Biochemist: The target is a hydrogenase maturation protease from a Saprospiraceae bacterium, possibly just one domain: MSDILLIGIGNISRGDDGIGWLFADEMELYFGQSVTVQKEFQLVVEDALKITEYDTVIFVDASENKLENGFEFRKVEAPHVIKTEFTSHAQTPENIIFLASDLFQNKNDAYLMEISGQDWELGEDLSEYGRQNLHHAMMFLKKWLVENMNLQLSAISESG

The starting binder is a nanobody: DVQLVESGGGLVQAGGSLRVSCAASGRFTSSLDMGWFRQAPGKEREFVAAISYDGGSTYYADSVKGRFTISRDSAKNTVYLQMNSLKPEDTAVYYCAAVLFIYPEFLPVPNGWAYWGQGTQVTVSS

Modelled complex:
Amino acid sequence: MSDILLIGIGNISRGDDGIGWLFADEMELYFGQSVTVQKEFQLVVEDALKITEYDTVIFVDASENKLENGFEFRKVEAPHVIKTEFTSHAQTPENIIFLASDLFQNKNDAYLMEISGQDWELGEDLSEYGRQNLHHAMMFLKKWLVENMNLQLSAISESG
Amino acid sequence: DVQLVESGGGLVQAGGSLRVSCAASGRFTSSLDMGWFRQAPGKEREFVAAISYDGGSTYYADSVKGRFTISRDSAKNTVYLQMNSLKPEDTAVYYCAAVLFIYPEFLPVPNGWAYWGQGTQVTVSS
């Protein structure tokens, strides 16, 4: 068993940019006994320390790109050349992993789930496209967690 | 942020009909799958019916198939349960529930539903 952190990223108030947070909420519903779930508007340099407390980190974010299957799940590697600024503005998952490795000797595994959306306006609900892609990505990650992390699908937290 | 409010419960004679309603408010409510559970005194909360966010799929417990119909009005963000041919064993508090995605293996499992209403009493007299 390993400690798993899932970070949903985005702006819940802007249509499909809420996908990361909704994904995180669904993950908490099904895996909240086994996966620590957090939601953030954007990644910041302070996150580099937070992730060191976990063996596995999964970042979940919406994508403006029309990904082939509506989503992409990949391992996050530190970049060979970093141009990052040590500021409070938004950071990429790759930069966070680099900072965690460079500053804290972090060696955990990190992954990025990107989910295609299409509607980004304030006050919009999920688009049909974004909702379907979110669903397919969730089914994939549920299976991946069972097969690769030895997690059991719980009958959603008994305490809940 | 998501709130579910049931209405329409009451007392009805066996063989009669009743319609209960669930109004949803809050963010992303038009994207939620919704359903009904019921709980009789001394019993566990049991699944009754569910409907997908777009109305395209419906599901029913075997005990209510052919007697109950679930529907939704997307413009009012409201889900209805039309209950016909009511029996005394249908007496229960009826709870509205919602979740972003219905998964078949969790459909009858109350903990698979993220949001809940406060319930409305339905009493079927013999």

Numbering runs sequentially along each chain, without an antibody scheme. What is the site like?

Structural biologist: The binder's CDR1 meets target loops around Ile12 and Asp125, and CDR2 reaches target Glu128. CDR3 lies across the target helices bearing Glu26, Tyr30, Arg131 and His135. Every structure and outcome here is computed, with a prediction rather than an experiment deciding each comparison.

Biochemist: Taking the start as the running best, what does p.Phe28Met/p.Tyr53Asn/p.Phe101Met do?

Structural biologist: The modelled interface deteriorates sharply. In CDR1, Phe28 rests against target Ile12, Leu22, Asp125 and Leu126, whereas methionine keeps only Leu22. In CDR3, Met101 loses target Leu134, although CDR2's Asn53 hydrogen-bonds to target Glu128 and Arg131. Three rings go at once, so none can be singled out.

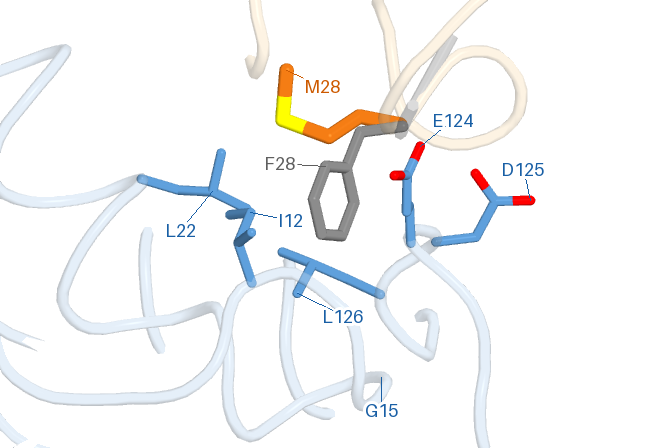
Binder p.Phe28Met, old side chain gray and new orange, with target residues including Ile12, Leu22 and Leu126 in blue. The close-ups each come from a single predicted structure, whose polar contacts are dashed; the text goes by what most predictions agree on, which may be fewer bonds.

Biochemist: And p.Phe101Val alone?

Structural biologist: That brings a large deterioration. Phenylalanine spans target Arg131, Leu134 and His135; valine keeps only His135 and adds a backbone hydrogen bond to target Tyr30. Binder Tyr103 also loses target His135. In this loop, the smaller residue seems to leave too much helix uncovered.

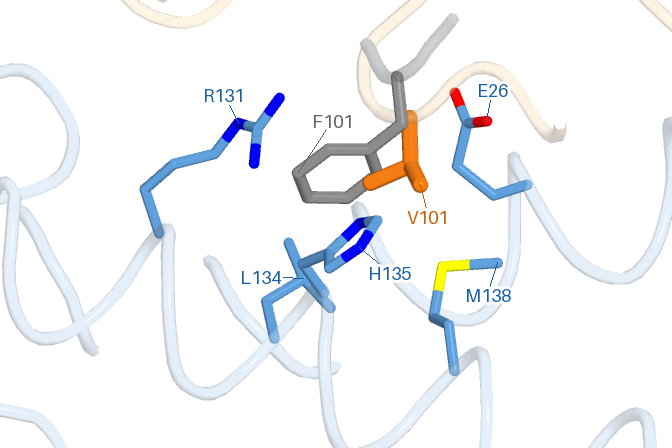
Binder p.Phe101Val with target Arg131, Leu134 and His135.

Biochemist: What about p.Phe28Tyr/p.Phe101Val?

Structural biologist: The modelled interface deteriorates. Val101 again gives up target Arg131 and Leu134, while Tyr28 retains the ring's contacts and hydrogen-bonds to the target backbone at Ile12 and Gly15. The setback is smaller than with valine alone, suggesting that tyrosine partly compensates.

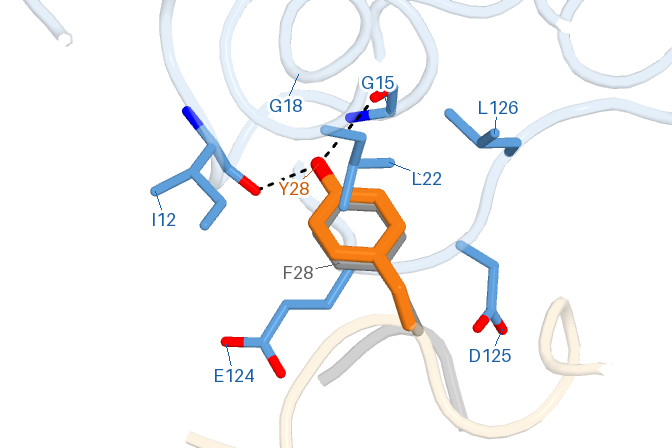
Binder p.Phe28Tyr with target Ile12, Gly15 and Leu22.

Biochemist: How does p.Ser31Ala/p.Tyr103Pro/p.Phe106Gly fare?

Structural biologist: It deteriorates severely, and the binder cannot be placed reliably. In the running best, Ser31's backbone bonds to target Arg131, Tyr103 touches target Tyr30 and His135, and Phe106 touches target Tyr30 and Ile156. Proline and glycine remove bulk and may reshape CDR3, but there are no trustworthy new contacts to check.

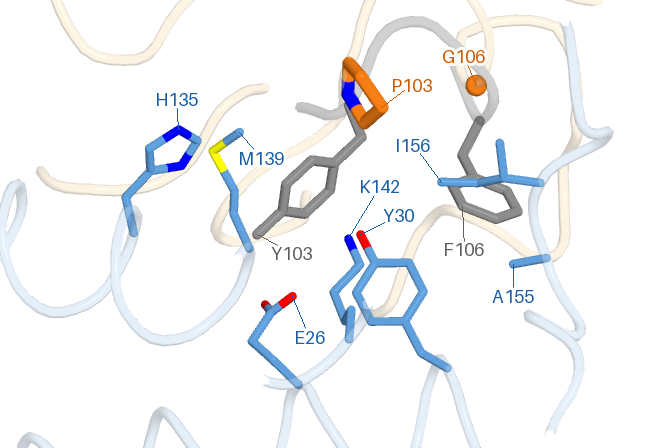
Binder p.Tyr103Pro/p.Phe106Gly with target Tyr30, His135 and Ile156.

Biochemist: What happens with p.Phe101Tyr?

Structural biologist: The modelled interface deteriorates greatly, leaving the binder's position uncertain. The only addition is a hydroxyl on the ring lying against target Arg131, Leu134 and His135. It may lack room or a polar partner there, though that is an inference.

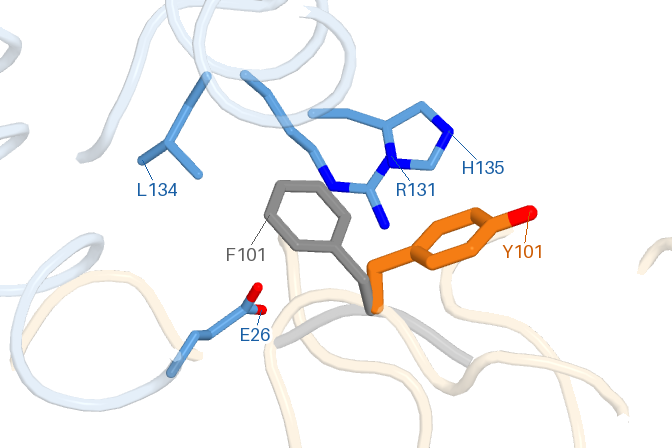
Binder p.Phe101Tyr with target Glu26, Arg131, Leu134 and His135.

Biochemist: And p.Tyr103Leu/p.Phe106Leu in CDR3?

Structural biologist: The modelled interface improves, and both leucines enter the running best. Leu103 keeps target Tyr30 and trades His135 for Met139, Lys142 and Leu153. Leu106 keeps target Ile156 and trades Tyr30 for Leu153. The pair appears to suit this largely nonpolar patch, which includes lysine's hydrocarbon stem, but their contributions cannot be separated.

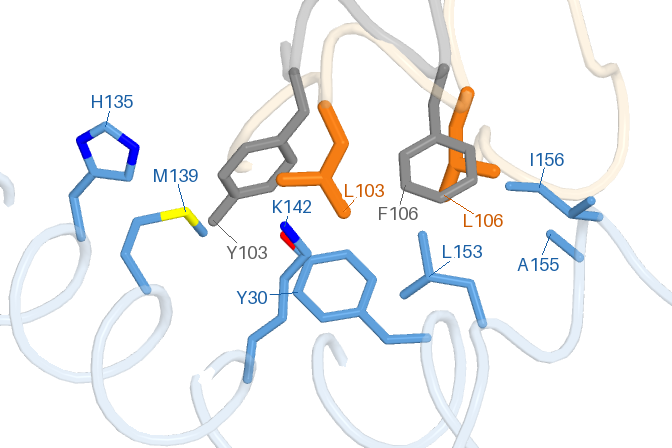
Binder p.Tyr103Leu/p.Phe106Leu with target Tyr30, Met139, Lys142, Leu153 and Ile156.

Biochemist: On that background, what does p.Phe28Tyr give?

Structural biologist: An improvement, which is carried forward. The ring still sits among target Ile12, Leu22, Asp125 and Leu126, and hydrogen bonds form to the backbone of Ile12 and Gly15, although contact with Glu124 goes. The hydroxyl probably anchors the ring by satisfying backbone groups in the target loop.

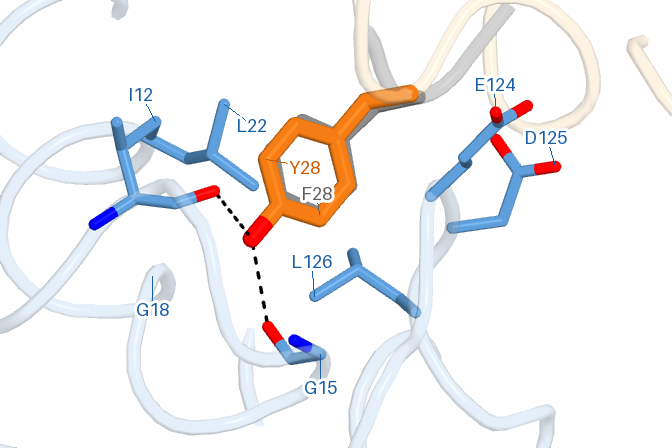
Binder p.Phe28Tyr with target Ile12, Gly15, Asp125 and Leu126.

Biochemist: How does p.Phe101Val behave in this setting?

Structural biologist: The modelled interface deteriorates heavily. Phe101 now covers target Arg131, Leu134, His135 and Met138, and valine retains just His135. The binder shifts, and its Tyr53 loses a hydrogen bond to target Glu128, so the ring may help seat this design.

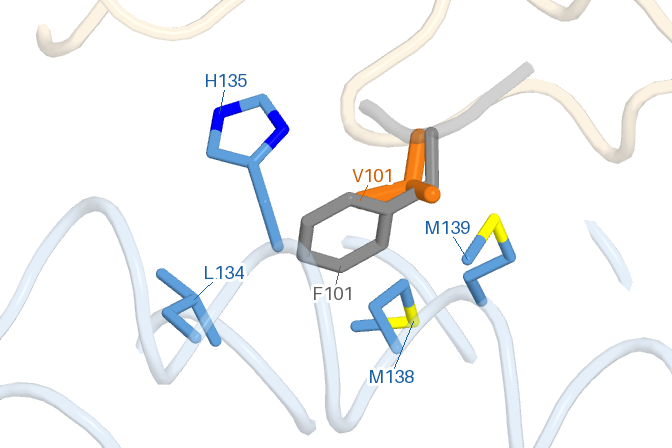
Binder p.Phe101Val, the old binder overlaid on the new pose, with target Leu134, His135 and Met138.

Biochemist: What about p.Phe101Met/p.Gly112Asn?

Structural biologist: Here too the deterioration is large. Met101 preserves most of the ring's contacts and gains a backbone bond to target Tyr30, but loses Arg131. Further along CDR3, Gly112 only grazes target Leu29 and Ala155, whereas asparagine leans on Tyr30. Binder Glu105, Leu106 and Asn111 lose contacts at target Leu153 or Ala155, so either change may be displacing the loop.

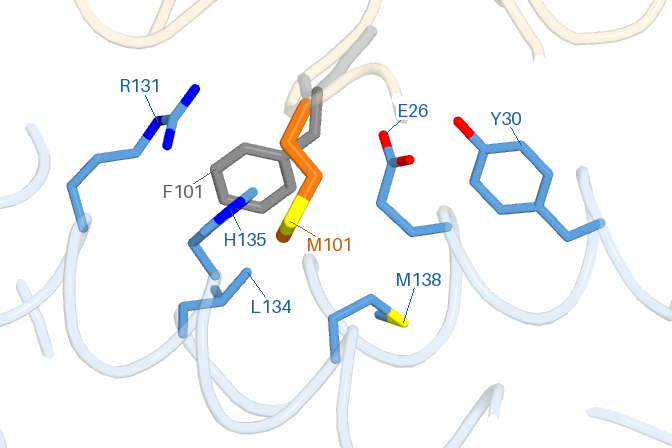
Binder p.Phe101Met with target Tyr30, Arg131, His135 and Met138.

Biochemist: And p.Tyr28Phe/p.Tyr53Trp/p.Phe101Pro?

Structural biologist: The modelled interface deteriorates drastically, with no dependable arrangement of the two chains. This step removes the hydroxyl facing target Ile12 and Gly15, enlarges the ring beside target Glu128, and constrains CDR3 where it meets target His135. Any of these could contribute.

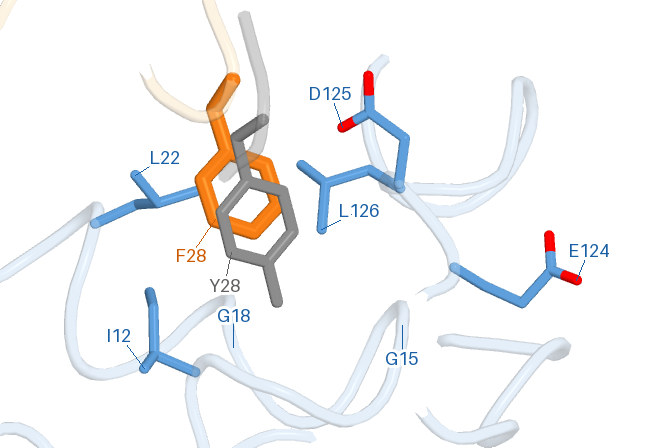
Binder p.Tyr28Phe with target Ile12, Gly15 and Leu22.

Biochemist: What comes of p.Tyr28Phe/p.Gly56Asp?

Structural biologist: The modelled interface deteriorates. Phe28 regains target Glu124 but forfeits the bonds to Ile12 and Gly15. Position 56, in CDR2, makes no consistent target contact either way. The missing hydroxyl is the likelier cause, since adding it alone helps, though the aspartate may matter too.

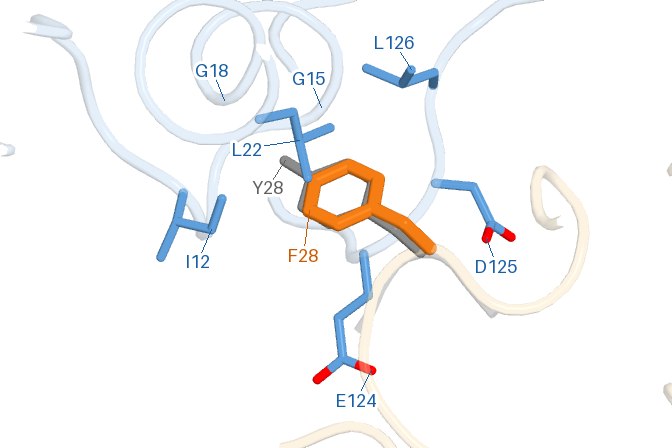
Binder p.Tyr28Phe with target Ile12, Gly15 and Glu124.

Biochemist: How about p.Leu100Val in CDR3?

Structural biologist: A steep deterioration follows. Leucine lies against target Glu26 while its backbone bonds to Arg131. Valine makes backbone bonds to both but loses the packing, and neighbouring binder Phe101 comes away from target Arg131 and Leu134. Leucine's longer reach seems to matter more than extra hydrogen bonds.

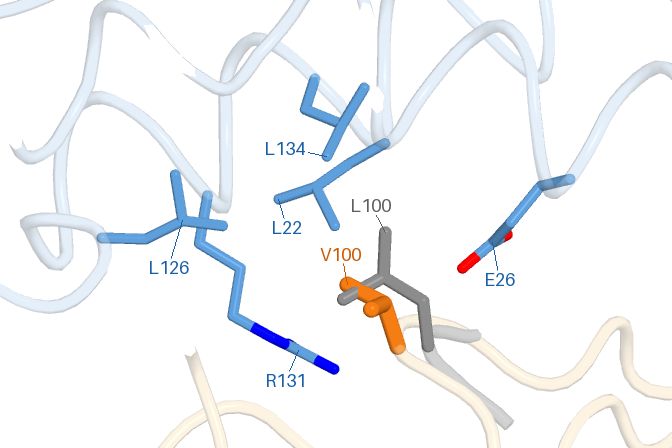
Binder p.Leu100Val with target Leu22, Glu26, Arg131 and Leu134.

Biochemist: What does p.Thr29Glu/p.Leu106Val do?

Structural biologist: The modelled interface is essentially unchanged, so the running best stands. Binder Thr29 only brushes target Asp125, and glutamate puts a like charge near it. Val106 loses target Leu153 but keeps Ala155 and Ile156. Both positions appear fairly tolerant, at least in this combination.

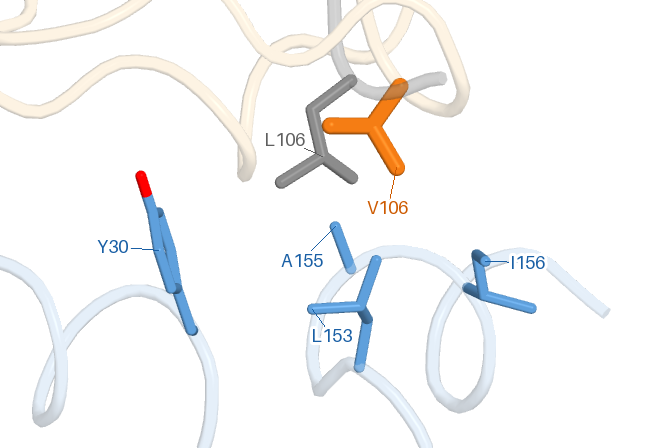
Binder p.Leu106Val with target Leu153, Ala155 and Ile156.

Biochemist: And p.Asp33Glu/p.Tyr53Trp/p.Phe101Tyr?

Structural biologist: It deteriorates substantially. Binder Asp33 forms a salt bridge with target Arg131, which the longer glutamate hardly contacts. Trp53 stays against target Glu128 and Arg131 but loses the hydrogen bond to Glu128, and Tyr101 loses target Leu134. Tyr101 is harmful alone on the starting design, so the lost polar contacts need not be the whole explanation.

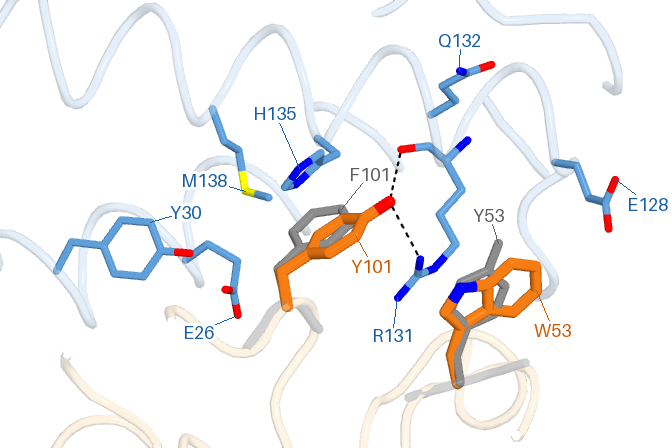
Binder p.Tyr53Trp/p.Phe101Tyr with target Glu128, Arg131, His135 and Met138.

Biochemist: What about p.Thr29Ala/p.Phe101Val/p.Leu103Phe?

Structural biologist: The modelled interface improves, and all three changes join the running best. Val101 touches only His135 and Met138 of the ring's former target partners, but its backbone bonds to target Glu26 and Tyr30. Phe103 keeps leucine's contacts and adds target Met138. Binder Leu100 moves from target Glu26 to Leu22 and Leu134, while Ala29 has no stable contact. Perhaps the larger residue at 103 complements the smaller one at 101, though no step isolates that pairing.

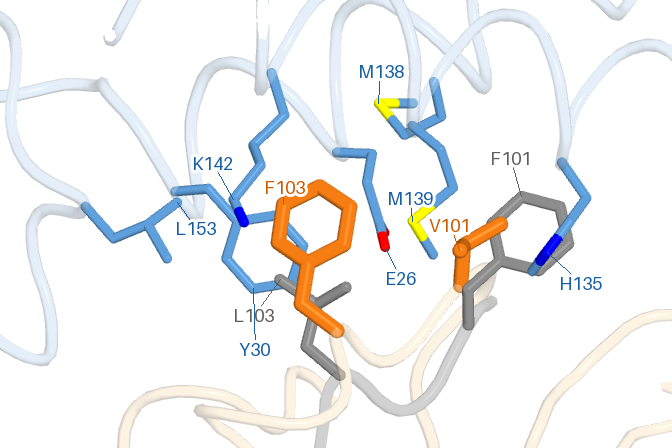
Binder p.Phe101Val/p.Leu103Phe with target Glu26, Tyr30, His135 and Met138.

Biochemist: How does p.Tyr53His/p.Phe103Tyr/p.Val109Ile fare?

Structural biologist: The modelled interface deteriorates sharply, and no reliable placement emerges. Histidine may not reproduce Tyr53's bond to target Glu128, and Tyr103 could bring a hydroxyl among target Met138, Met139 and Leu153. Binder Val109 only skims target Ala155 beforehand. The cause remains unresolved.

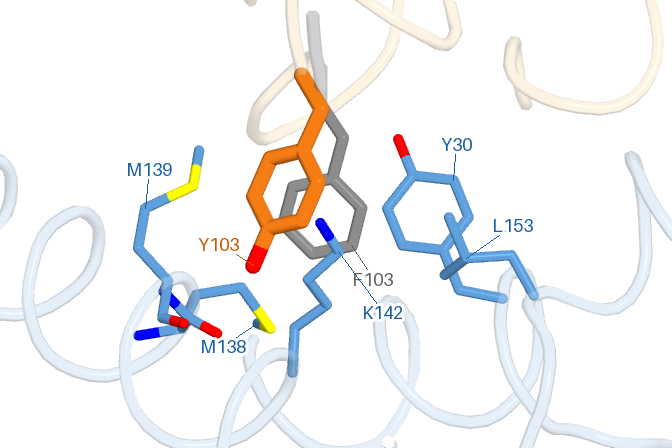
Binder p.Phe103Tyr, overlaid on the earlier design's pose, with target Tyr30, Met138, Met139 and Leu153.

Biochemist: And p.Leu100Asn/p.Val101Glu?

Structural biologist: The deterioration is severe, and the complex is too uncertain to read. In the running best, Leu100 covers target Leu22 and Leu134, and Val101 covers target His135 and Met138. Burying an amide and a charge on that mostly hydrophobic surface is probably costly, especially near target Glu26.

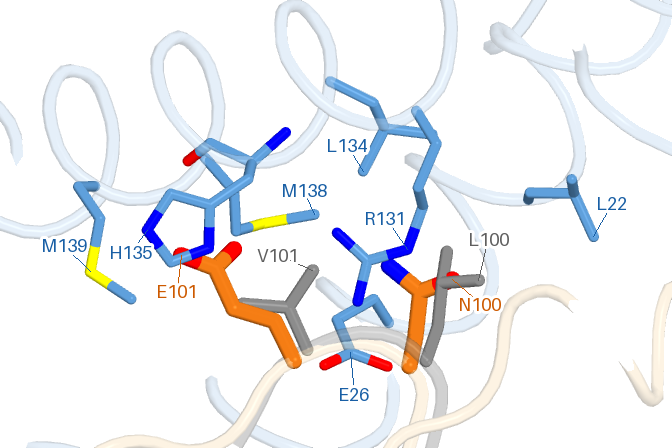
Binder p.Leu100Asn/p.Val101Glu, overlaid on the earlier design's pose, with target Leu22, Glu26, Leu134 and Met138.

Biochemist: Which design is best overall?

Structural biologist: The one carrying p.Phe28Tyr/p.Thr29Ala/p.Phe101Val/p.Tyr103Phe/p.Phe106Leu relative to the start. Its interface is confidently modelled and greatly improved. Its sequence is: DVQLVESGGGLVQAGGSLRVSCAASGRYASSLDMGWFRQAPGKEREFVAAISYDGGSTYYADSVKGRFTISRDSAKNTVYLQMNSLKPEDTAVYYCAAVLVIFPELLPVPNGWAYWGQGTQVTVSS

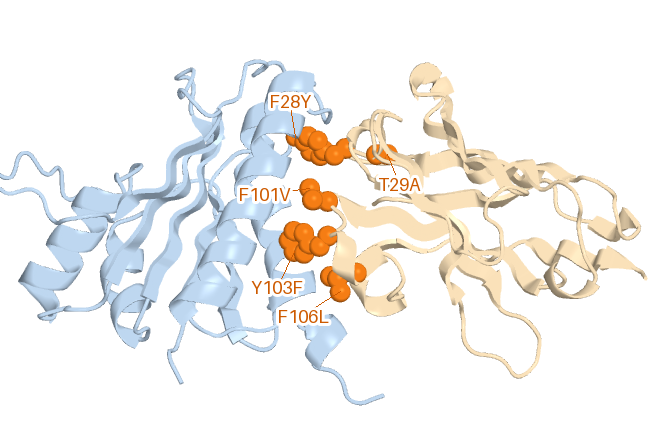
The whole final complex, target pale blue and binder pale orange, with side chains that differ from the start as orange spheres.

Biochemist: So what does this target want from a binder?

Structural biologist: The predictions favor tyrosine at binder position 28, with its ring against target Ile12, Leu22 and Leu126 and hydrogen bonds to the loop backbone. They also favor designs keeping binder Asp33 paired with target Arg131 and binder Tyr53 bonded to target Glu128, although neither is changed alone.

In CDR3, they favor hydrophobic side chains: leucine at 100 for target Leu22 and Leu134, phenylalanine or leucine at 103 for target Tyr30, Met139 and Leu153, and an aliphatic residue at 106 beside target Ile156. Position 101 depends on its surroundings, with phenylalanine preferred except where valine comes together with Phe103 and Ala29.

The predictions argue against shortening Leu100 or adding a hydroxyl to Phe101, and against combinations that put polar residues at 100 and 101, or proline or glycine at these CDR3 packing positions. They favor choosing neighbouring residues together, since a change that hurts alone can belong to the best modelled interface.